Mutating a nanobody against a bacterial DUF503 protein

The target, a bacterial DUF503 domain-containing protein, has the sequence MVVASQTWELSLHGCASLKQKRSVIRSLRDRLRSKFNVSVAETGLQDVHARALLTIAVVSSDGRLVQSVLDKADRLVEEHGVATIVRVDREVY

The starting nanobody has the sequence QVQLQESGGGLVQAGGSLRLSCAVSGITVSEAYMYWYRQAPGKQRELVAIIFTDGDTYYADSAKGRFTISRDNTKNTVYLQMDNLKPEDTAVYYCNAFLGIYDYWGQGTQVTVSS

Predicted structure:
Amino acid sequence: MVVASQTWELSLHGCASLKQKRSVIRSLRDRLRSKFNVSVAETGLQDVHARALLTIAVVSSDGRLVQSVLDKADRLVEEHGVATIVRVDREVY
Amino acid sequence: QVQLQESGGGLVQAGGSLRLSCAVSGITVSEAYMYWYRQAPGKQRELVAIIFTDGDTYYADSAKGRFTISRDNTKNTVYLQMDNLKPEDTAVYYCNAFLGIYDYWGQGTQVTVSS
């Protein structure tokens, strides 16, 4: 059994307010949850409109499936287009 | 059967304006996240604008101040008003709708801005 997480530090230069940030992050979260069997949460920088920490978590008996999900999720975040990825942290448990 | 049909593209001189339309059938535009993307030859597809279900909007830096996304719920249509067009705005423009677990794309409309 493999449990993993991936956290993106995102730059949201286009967001002018916390309200707009919440809409943008919600749209990204909704797409991640629709495409992958993952848990998704904003895990830091909640009070900073130009930045976010977004984390997904995945569990599977197949470690290759876990890595595939994390890689595909990374591409989804890039292709969604609202944020620049500053840093990506991957943890496997 | 969900369909997104873009129209309104064409050839325009720099400084000109175009209005793109995305006519939608099969879903209600006010219930979806509605996006405009564009892709120039040899470049990655990039976000242009979003209109959220509550009517709030988001614009990429390249579009701010020049482009306006809007929707007409009675015509079930999303628009992109593009003003002060530049040659670098030349691209195929795509309408995208995200609703629930479904992700729908139009076929695109070409915008060409001559200098």
């Amino acid at each position: 059994m493999v449990v993993a997480s991936q956290t993106w530090e995102l730059s949201l230069h286009g967001c002018a307010s916390l309200k707009q940030k919440r809409s943008v992050i919600r749209s990204l979260r909704d797409r991640l949850r629709s495409k992958f069997n993952v848990s998704v949460a904003e895990t830091g920088l909640q009070d900073v409109h130009a930045r976010a920490l977004l984390t997904i978590a995945v569990v599977s008996s197949d470690g290759r499936l876990v890595q595939s999900v994390l890689d595909k999720a990374d591409r989804l975040v890039e292709e969604h287009g609202v944020a620049t990825i500053v840093r990506v942290d991957r943890e496997v448990y | 059967q969900v369909q997104l049909q873009e129209s309104g593209g064409g050839l325009v001189q720099a400084g000109g304006s175009l209005r793109l339309s995305c006519a939608v059938s099969g879903i209600t535009v006010s219930e979806a996240y509605m996006y405009w993307y564009r892709q120039a030859p040899g470049k990655q597809r990039e976000l242009v604008a979003i209109i959220f279900t509550d009517g709030d909007t988001y614009y990429a830096d390249s579009a701010k101040g020049r482009f306006t996304i809007s929707r007409d719920n009675t015509k079930n249509t999303v628009y992109l008003q593009m003003d002060n067009l530049k040659p670098e705005d030349t691209a195929v423009y795509y309408c995208n709708a995200f609703l629930g677990i479904y992700d729908y794309w139009g076929q695109g409309t070409q915008v060409t801005v001559s200098s």

The site is mostly helical. Target residues Lys19, Gln20, Ser23, Val24, Arg26, Ser27, Asp30, Arg31, Ser34, Lys35, Glu79 and His80 lie in helices, while Gly14, Cys15, Gly81 and Val82 lie in loops. The nanobody meets this surface with all three of its binding loops (CDR1, CDR2 and CDR3) and part of its framework. Both chains are numbered sequentially, without an antibody numbering scheme. All structures and changes in binding described here are computed, and none is measured. Each mutant is made from, and compared with, the working design, meaning the best design up to that point.

The first mutant has asparagine in place of Tyr33 in CDR1 and tryptophan in place of Phe52 in CDR2, and it is predicted to diminish binding greatly. In the starting design, Tyr33 lies against the target's Ser27 and Asp30 and hydrogen-bonds to the latter, while Phe52 covers Ser23, Val24 and Ser27. The mutant cannot be placed reliably on the target. Asparagine may be too short or tryptophan too bulky, but their effects cannot be separated.

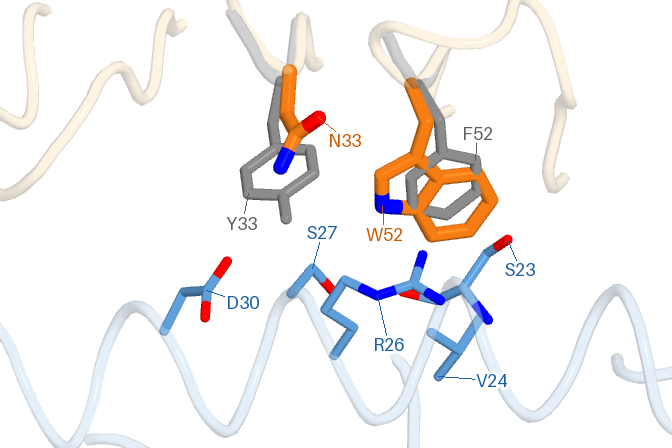
Asparagine for Tyr33 and tryptophan for Phe52, overlaid on the earlier pose near target Ser23, Val24, Ser27 and Asp30, with old side chains gray, new ones orange and target residues blue. Throughout, dashed lines are the polar contacts of just the one model drawn; the discussion ignores those that don't recur across predictions.

With tryptophan in place of Tyr35 in CDR1 and glutamate in place of Asp56 in CDR2, the nanobody is expected to be a weaker binder. Tyr35 rests against the target's Arg31 and His80 and hydrogen-bonds to both. Tryptophan keeps the packing and reaches Val82, but makes neither bond. Glutamate preserves the salt bridge from position 56 to the target's Lys19, so position 35 is the likelier source of the loss.

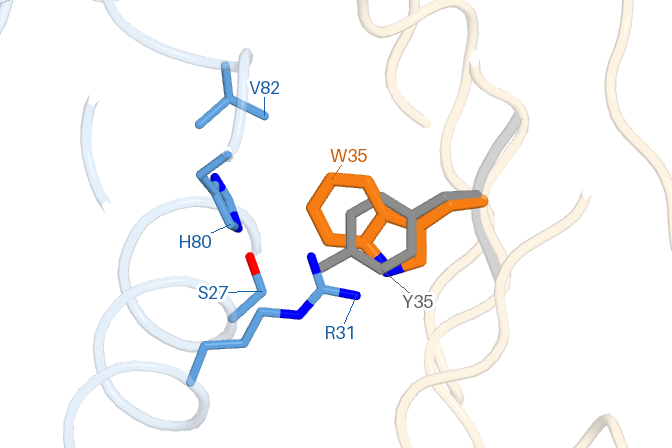
Tryptophan for Tyr35, with target Arg31, His80 and Val82.

Phenylalanine in place of Tyr58 in CDR2 is predicted to boost binding. The tyrosine contacts the target's Gly14, Gln20, Val24 and Val82, and hydrogen-bonds to the backbone of Val82. Phenylalanine gives up that bond and exchanges Gln20 for Cys15, while the binder's framework Tyr37 settles against target His80. The ring's fit on this largely nonpolar patch seems to matter more than its hydroxyl. Phe58 enters the working design.

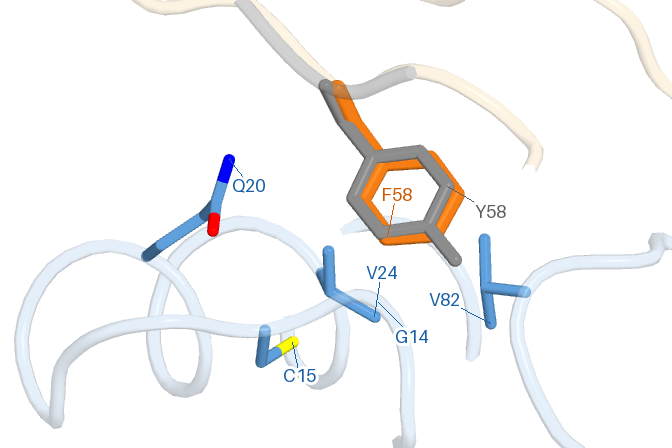
Phenylalanine for Tyr58, with target Gly14, Cys15, Gln20, Val24 and Val82.

Tyrosine in place of both Phe58 and CDR3 residue Phe98 is predicted to be very harmful. Phe98 normally lies across the target's Asp30, Arg31 and Ser34, but this mutant has no dependable binding pose. Because restoring Tyr58 leaves Tyr98 as the only difference from the starting design, the evidence points to position 98. There may be no room there for an added hydroxyl.

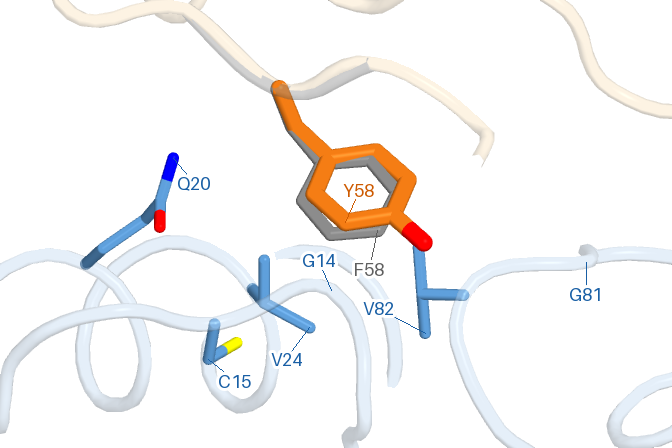
Tyrosine for Phe58, overlaid on the earlier pose near target Gly14, Val24 and Val82.

A mutant with leucine in place of Tyr35 and tyrosine in place of both Phe52 and Asp56 is expected to be a much weaker binder. It alters the side chains that meet the target's Arg31 and His80, cover Ser23, Val24 and Ser27, and pair with Lys19. Leucine lacks a hydroxyl for His80, and tyrosine lacks a charge for Lys19. With no credible complex to inspect, the blame cannot be apportioned.

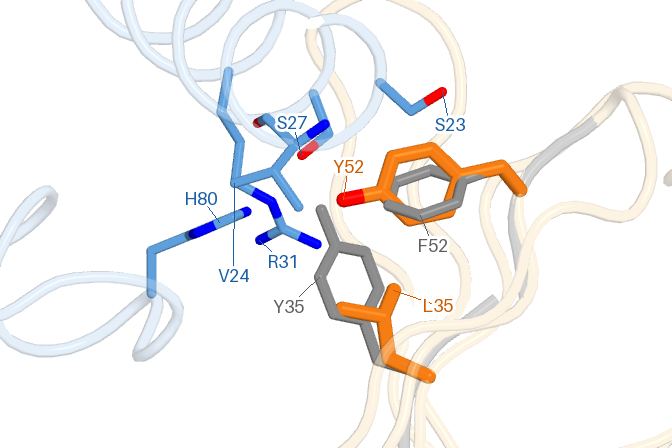
Leucine for Tyr35 and tyrosine for Phe52, overlaid on the earlier pose near target Ser23, Val24, Arg31 and His80.

Tryptophan in place of Tyr33, together with glutamate in place of Phe98, is predicted to diminish binding sharply. Both original rings touch the target's Asp30, and the mutant's position on the target is uncertain. Tryptophan removes the hydroxyl that bonds to Asp30, while glutamate would bring a like charge near it. Either could be responsible.

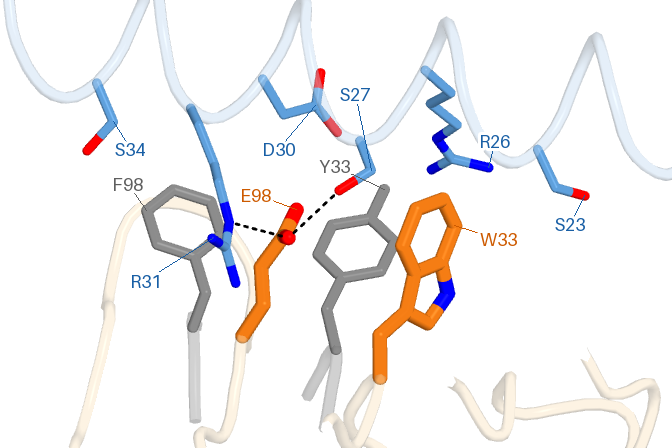
Tryptophan for Tyr33 and glutamate for Phe98, with target Ser27, Asp30, Arg31 and Ser34.

In CDR3, leucine in place of Phe98 and arginine in place of Ile101 are together predicted to be helpful. Leucine retains the packing on the target's Asp30 and Arg31 but no longer reaches Ser34. Ile101 had packing and a backbone hydrogen bond with Ser34, whereas arginine bonds to the backbone of target Arg33. Elsewhere, the binder's Tyr33 gains contact with Arg26, Tyr35 loses its bond to His80, and Leu47 leaves Val82. A compact hydrophobic residue and a long hydrogen-bond donor may suit this end of the helix, although neither can be credited alone. Both are carried forward.

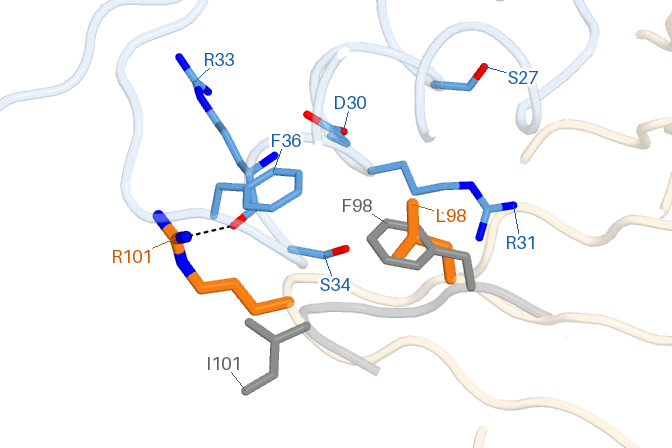
Leucine for Phe98 and arginine for Ile101, with target Asp30, Arg31, Arg33 and Ser34.

Aspartate in place of Glu31 in CDR1, with tyrosine in place of Phe58, is predicted to be harmless but to bring no gain. Neither acid at binder position 31 keeps a lasting contact with the target, and either ring at 58 covers target Gly14, Gln20, Val24 and Val82. The working design is retained.

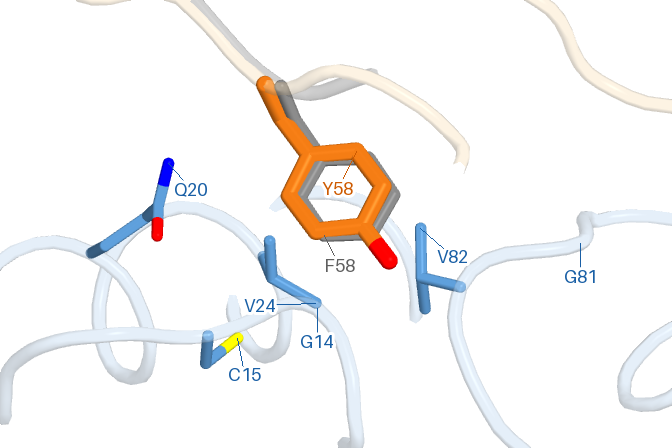
Tyrosine for Phe58, with target Gly14, Gln20, Val24 and Val82.

Putting serine in place of Tyr35, along with leucine in place of Ile50 and valine in place of Phe52 in CDR2, is predicted to diminish binding severely. Ile50 only grazes the target's Ser27 and Val82, but Tyr35 covers Arg31 and His80, and Phe52 covers Ser23 and Val24. No convincing pose emerges. Shrinking both rings plausibly leaves gaps in the interface, although the mutations are not tested separately here.

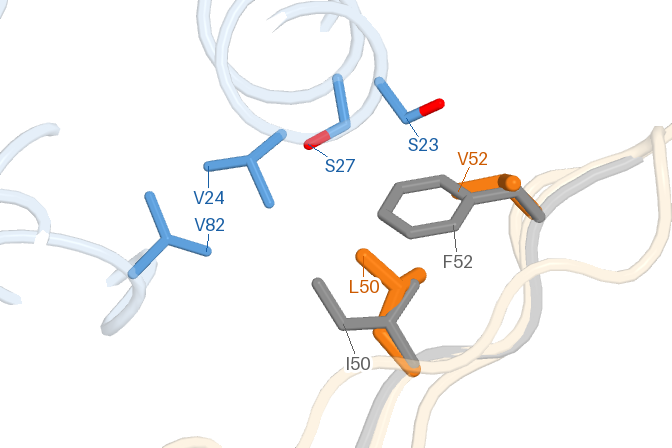
Leucine for Ile50 and valine for Phe52, overlaid on the earlier pose near target Ser23, Val24, Ser27 and Val82.

With only leucine in place of Phe52, the nanobody is expected to be a far weaker binder. Leucine still touches the target's Ser23 but loses Val24, and a new hydrogen bond from the binder's Tyr33 to target Arg26 does not compensate. Hydrophobicity alone thus appears insufficient at position 52, where the flat phenyl ring spans both residues.

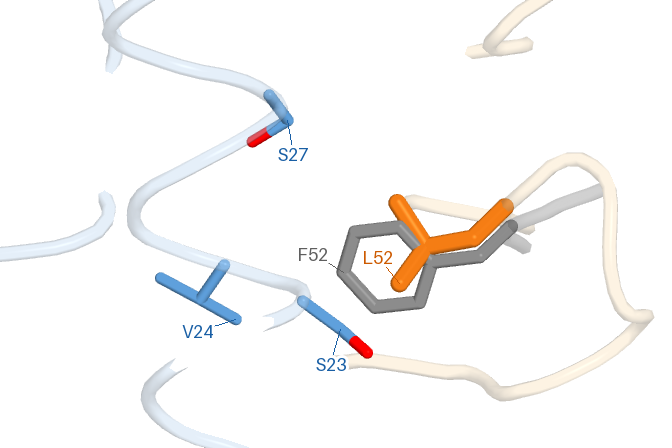
Leucine for Phe52, with target Ser23, Val24 and Ser27.

On its own, tryptophan in place of Tyr33 is predicted to be very harmful. The tyrosine lies along the target's Arg26, Ser27 and Asp30 and hydrogen-bonds to Asp30, whereas the mutant finds no trustworthy pose. The wider indole probably cannot reproduce that combination of fit and bonding. This mutation could also account for the earlier loss seen when it accompanied Glu98.

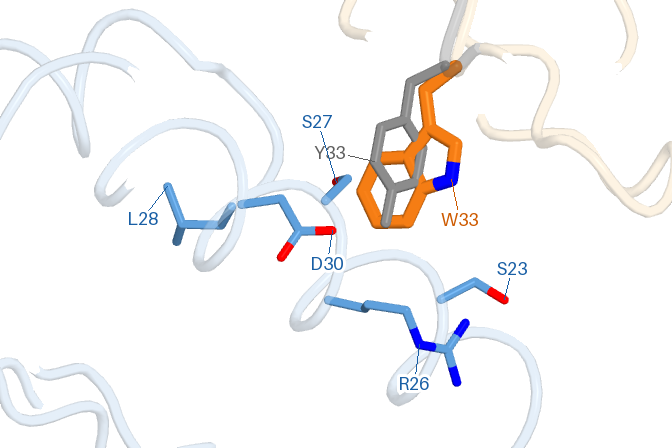
Tryptophan for Tyr33, overlaid on the earlier pose near target Arg26, Ser27 and Asp30.

Isoleucine in place of Asp56, combined with tyrosine in place of Phe58, leaves predicted binding about the same. The salt bridge to the target's Lys19 gives way to packing on Lys19 and Gln20, while Tyr58 leaves Gln20 and bonds to the backbone of Val82. The charge at 56 seems dispensable, perhaps because the carbon chains of lysine and glutamine offer a nonpolar surface. Neither mutation is kept.

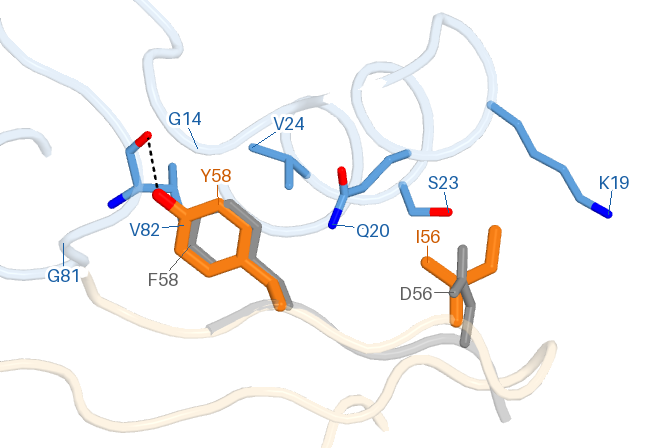
Isoleucine for Asp56 and tyrosine for Phe58, with target Lys19, Gln20, Val24 and Val82.

Tyrosine in place of Phe58, with nothing else altered, is predicted to be neutral. Both rings contact the target's Gly14, Gln20, Val24 and Val82. Phenylalanine's earlier advantage therefore does not carry over to the design with Leu98 and Arg101, and the contacts do not clearly explain why. Phe58 stays in the working design.

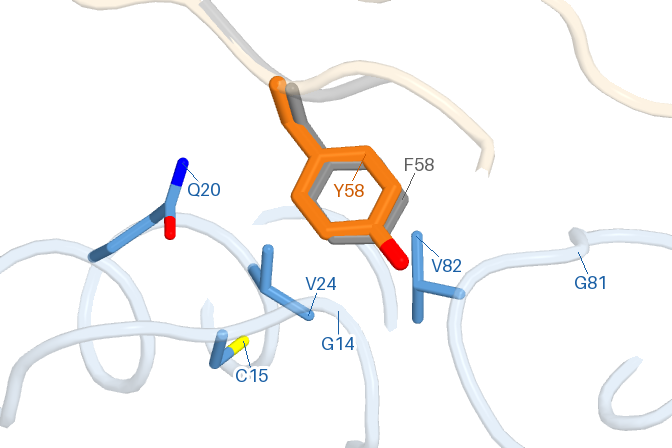
Tyrosine for Phe58, with target Gly14, Cys15, Gln20, Val24 and Val82.

Phenylalanine in place of Tyr33, aspartate in place of Tyr35 and arginine in place of CDR3 residue Asp103 are together predicted to diminish binding greatly. The mutant lacks the hydroxyl that bonds to the target's Asp30, the ring that covers Arg31 and His80, and the acid that forms salt bridges with Arg31 and Lys35. Its pose is unresolved. Arg103 might be repelled by those basic residues, but any of the mutations could contribute.

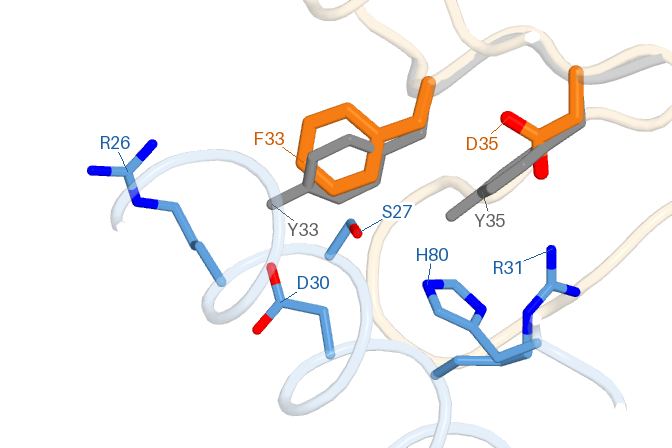
Phenylalanine for Tyr33 and aspartate for Tyr35, overlaid on the earlier pose near target Asp30, Arg31 and His80.

With leucine in place of Asp56, tyrosine in place of Phe58 and isoleucine in place of Leu99 in CDR3, the nanobody is expected to be a stronger binder. Leu56 trades the salt bridge for packing on the target's Lys19 and Gln20, and Tyr58 moves off Gln20 and bonds to the Val82 backbone. Position 99 has no persistent target contact before or after. The neutral mutant with Ile56 makes the same contacts, so these do not explain the gain. Leucine may fit better, or Ile99 may influence the loop's shape. All three mutations join the working design.

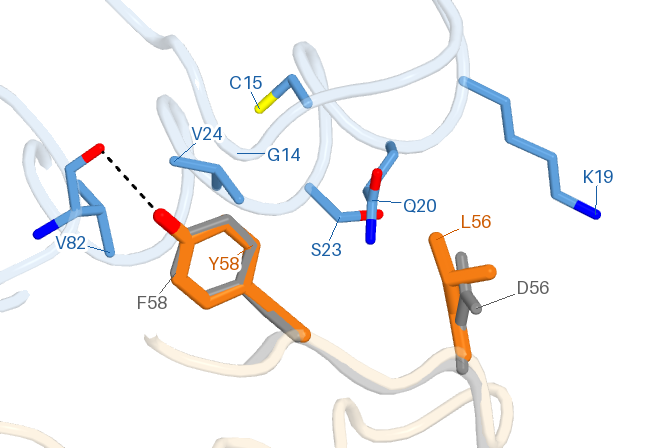
Leucine for Asp56 and tyrosine for Phe58, with target Lys19, Gln20, Val24 and Val82.

Isoleucine in place of Tyr35 and tyrosine in place of Leu98 are jointly predicted to be very harmful. Both original side chains lie against the target's Arg31, with Tyr35 also on His80 and Leu98 on Asp30, and the mutant cannot be positioned with confidence. The result agrees with earlier losses involving Tyr98 or a replaced Tyr35, without distinguishing between them.

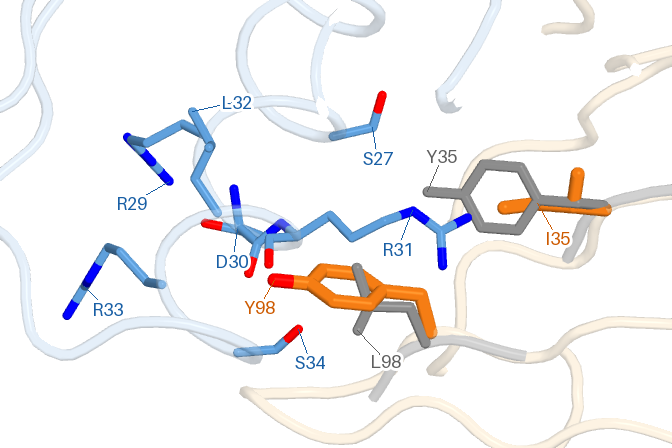
Isoleucine for Tyr35 and tyrosine for Leu98, overlaid on the earlier pose near target Asp30, Arg31 and Ser34.

The best design overall differs from the start by Leu56, Leu98, Ile99 and Arg101, with position 58 back at tyrosine. It has a confidently modelled interface and is predicted to bind far better than the starting nanobody. Its sequence is QVQLQESGGGLVQAGGSLRLSCAVSGITVSEAYMYWYRQAPGKQRELVAIIFTDGLTYYADSAKGRFTISRDNTKNTVYLQMDNLKPEDTAVYYCNALIGRYDYWGQGTQVTVSS

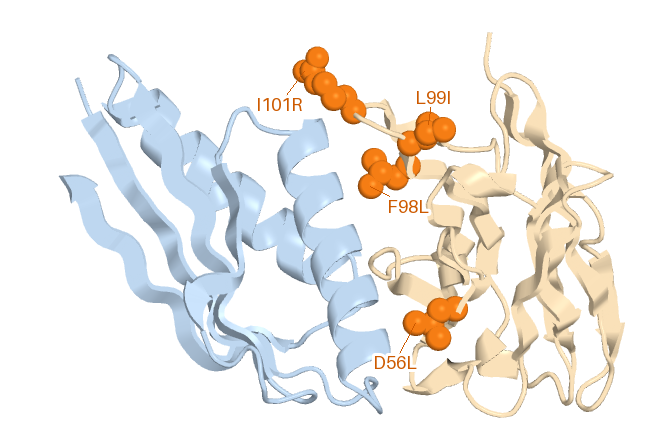
The final complex, with the target pale blue, the binder pale orange and side chains that differ from the start shown as orange spheres.

Against this target, the predictions favor an aromatic core in the binder: Tyr33 bonding to target Asp30, Phe52 spanning Ser23 and Val24, and Tyr35 lying on Arg31 and His80. The evidence is direct for positions 33 and 52, whereas Tyr35 is only ever replaced in combination. Position 58 accepts phenylalanine or tyrosine over target Gly14, Val24 and Val82. The binder's Tyr37, Asn96 and Asp103 supply polar partners for target Arg31, and Asp103 also pairs with Lys35, although their individual value is untested.

Around that core, the predictions favor leucine at 56 against target Lys19 and Gln20, and leucine at 98 against Asp30 and Arg31. These gains come alongside other mutations, including Ile99 and Arg101, neither of which holds a steady target contact in the final model. The predictions argue against tryptophan at 33, leucine at 52 and tyrosine at 98 and, less conclusively, against replacing Tyr35 or reversing the charge at 103.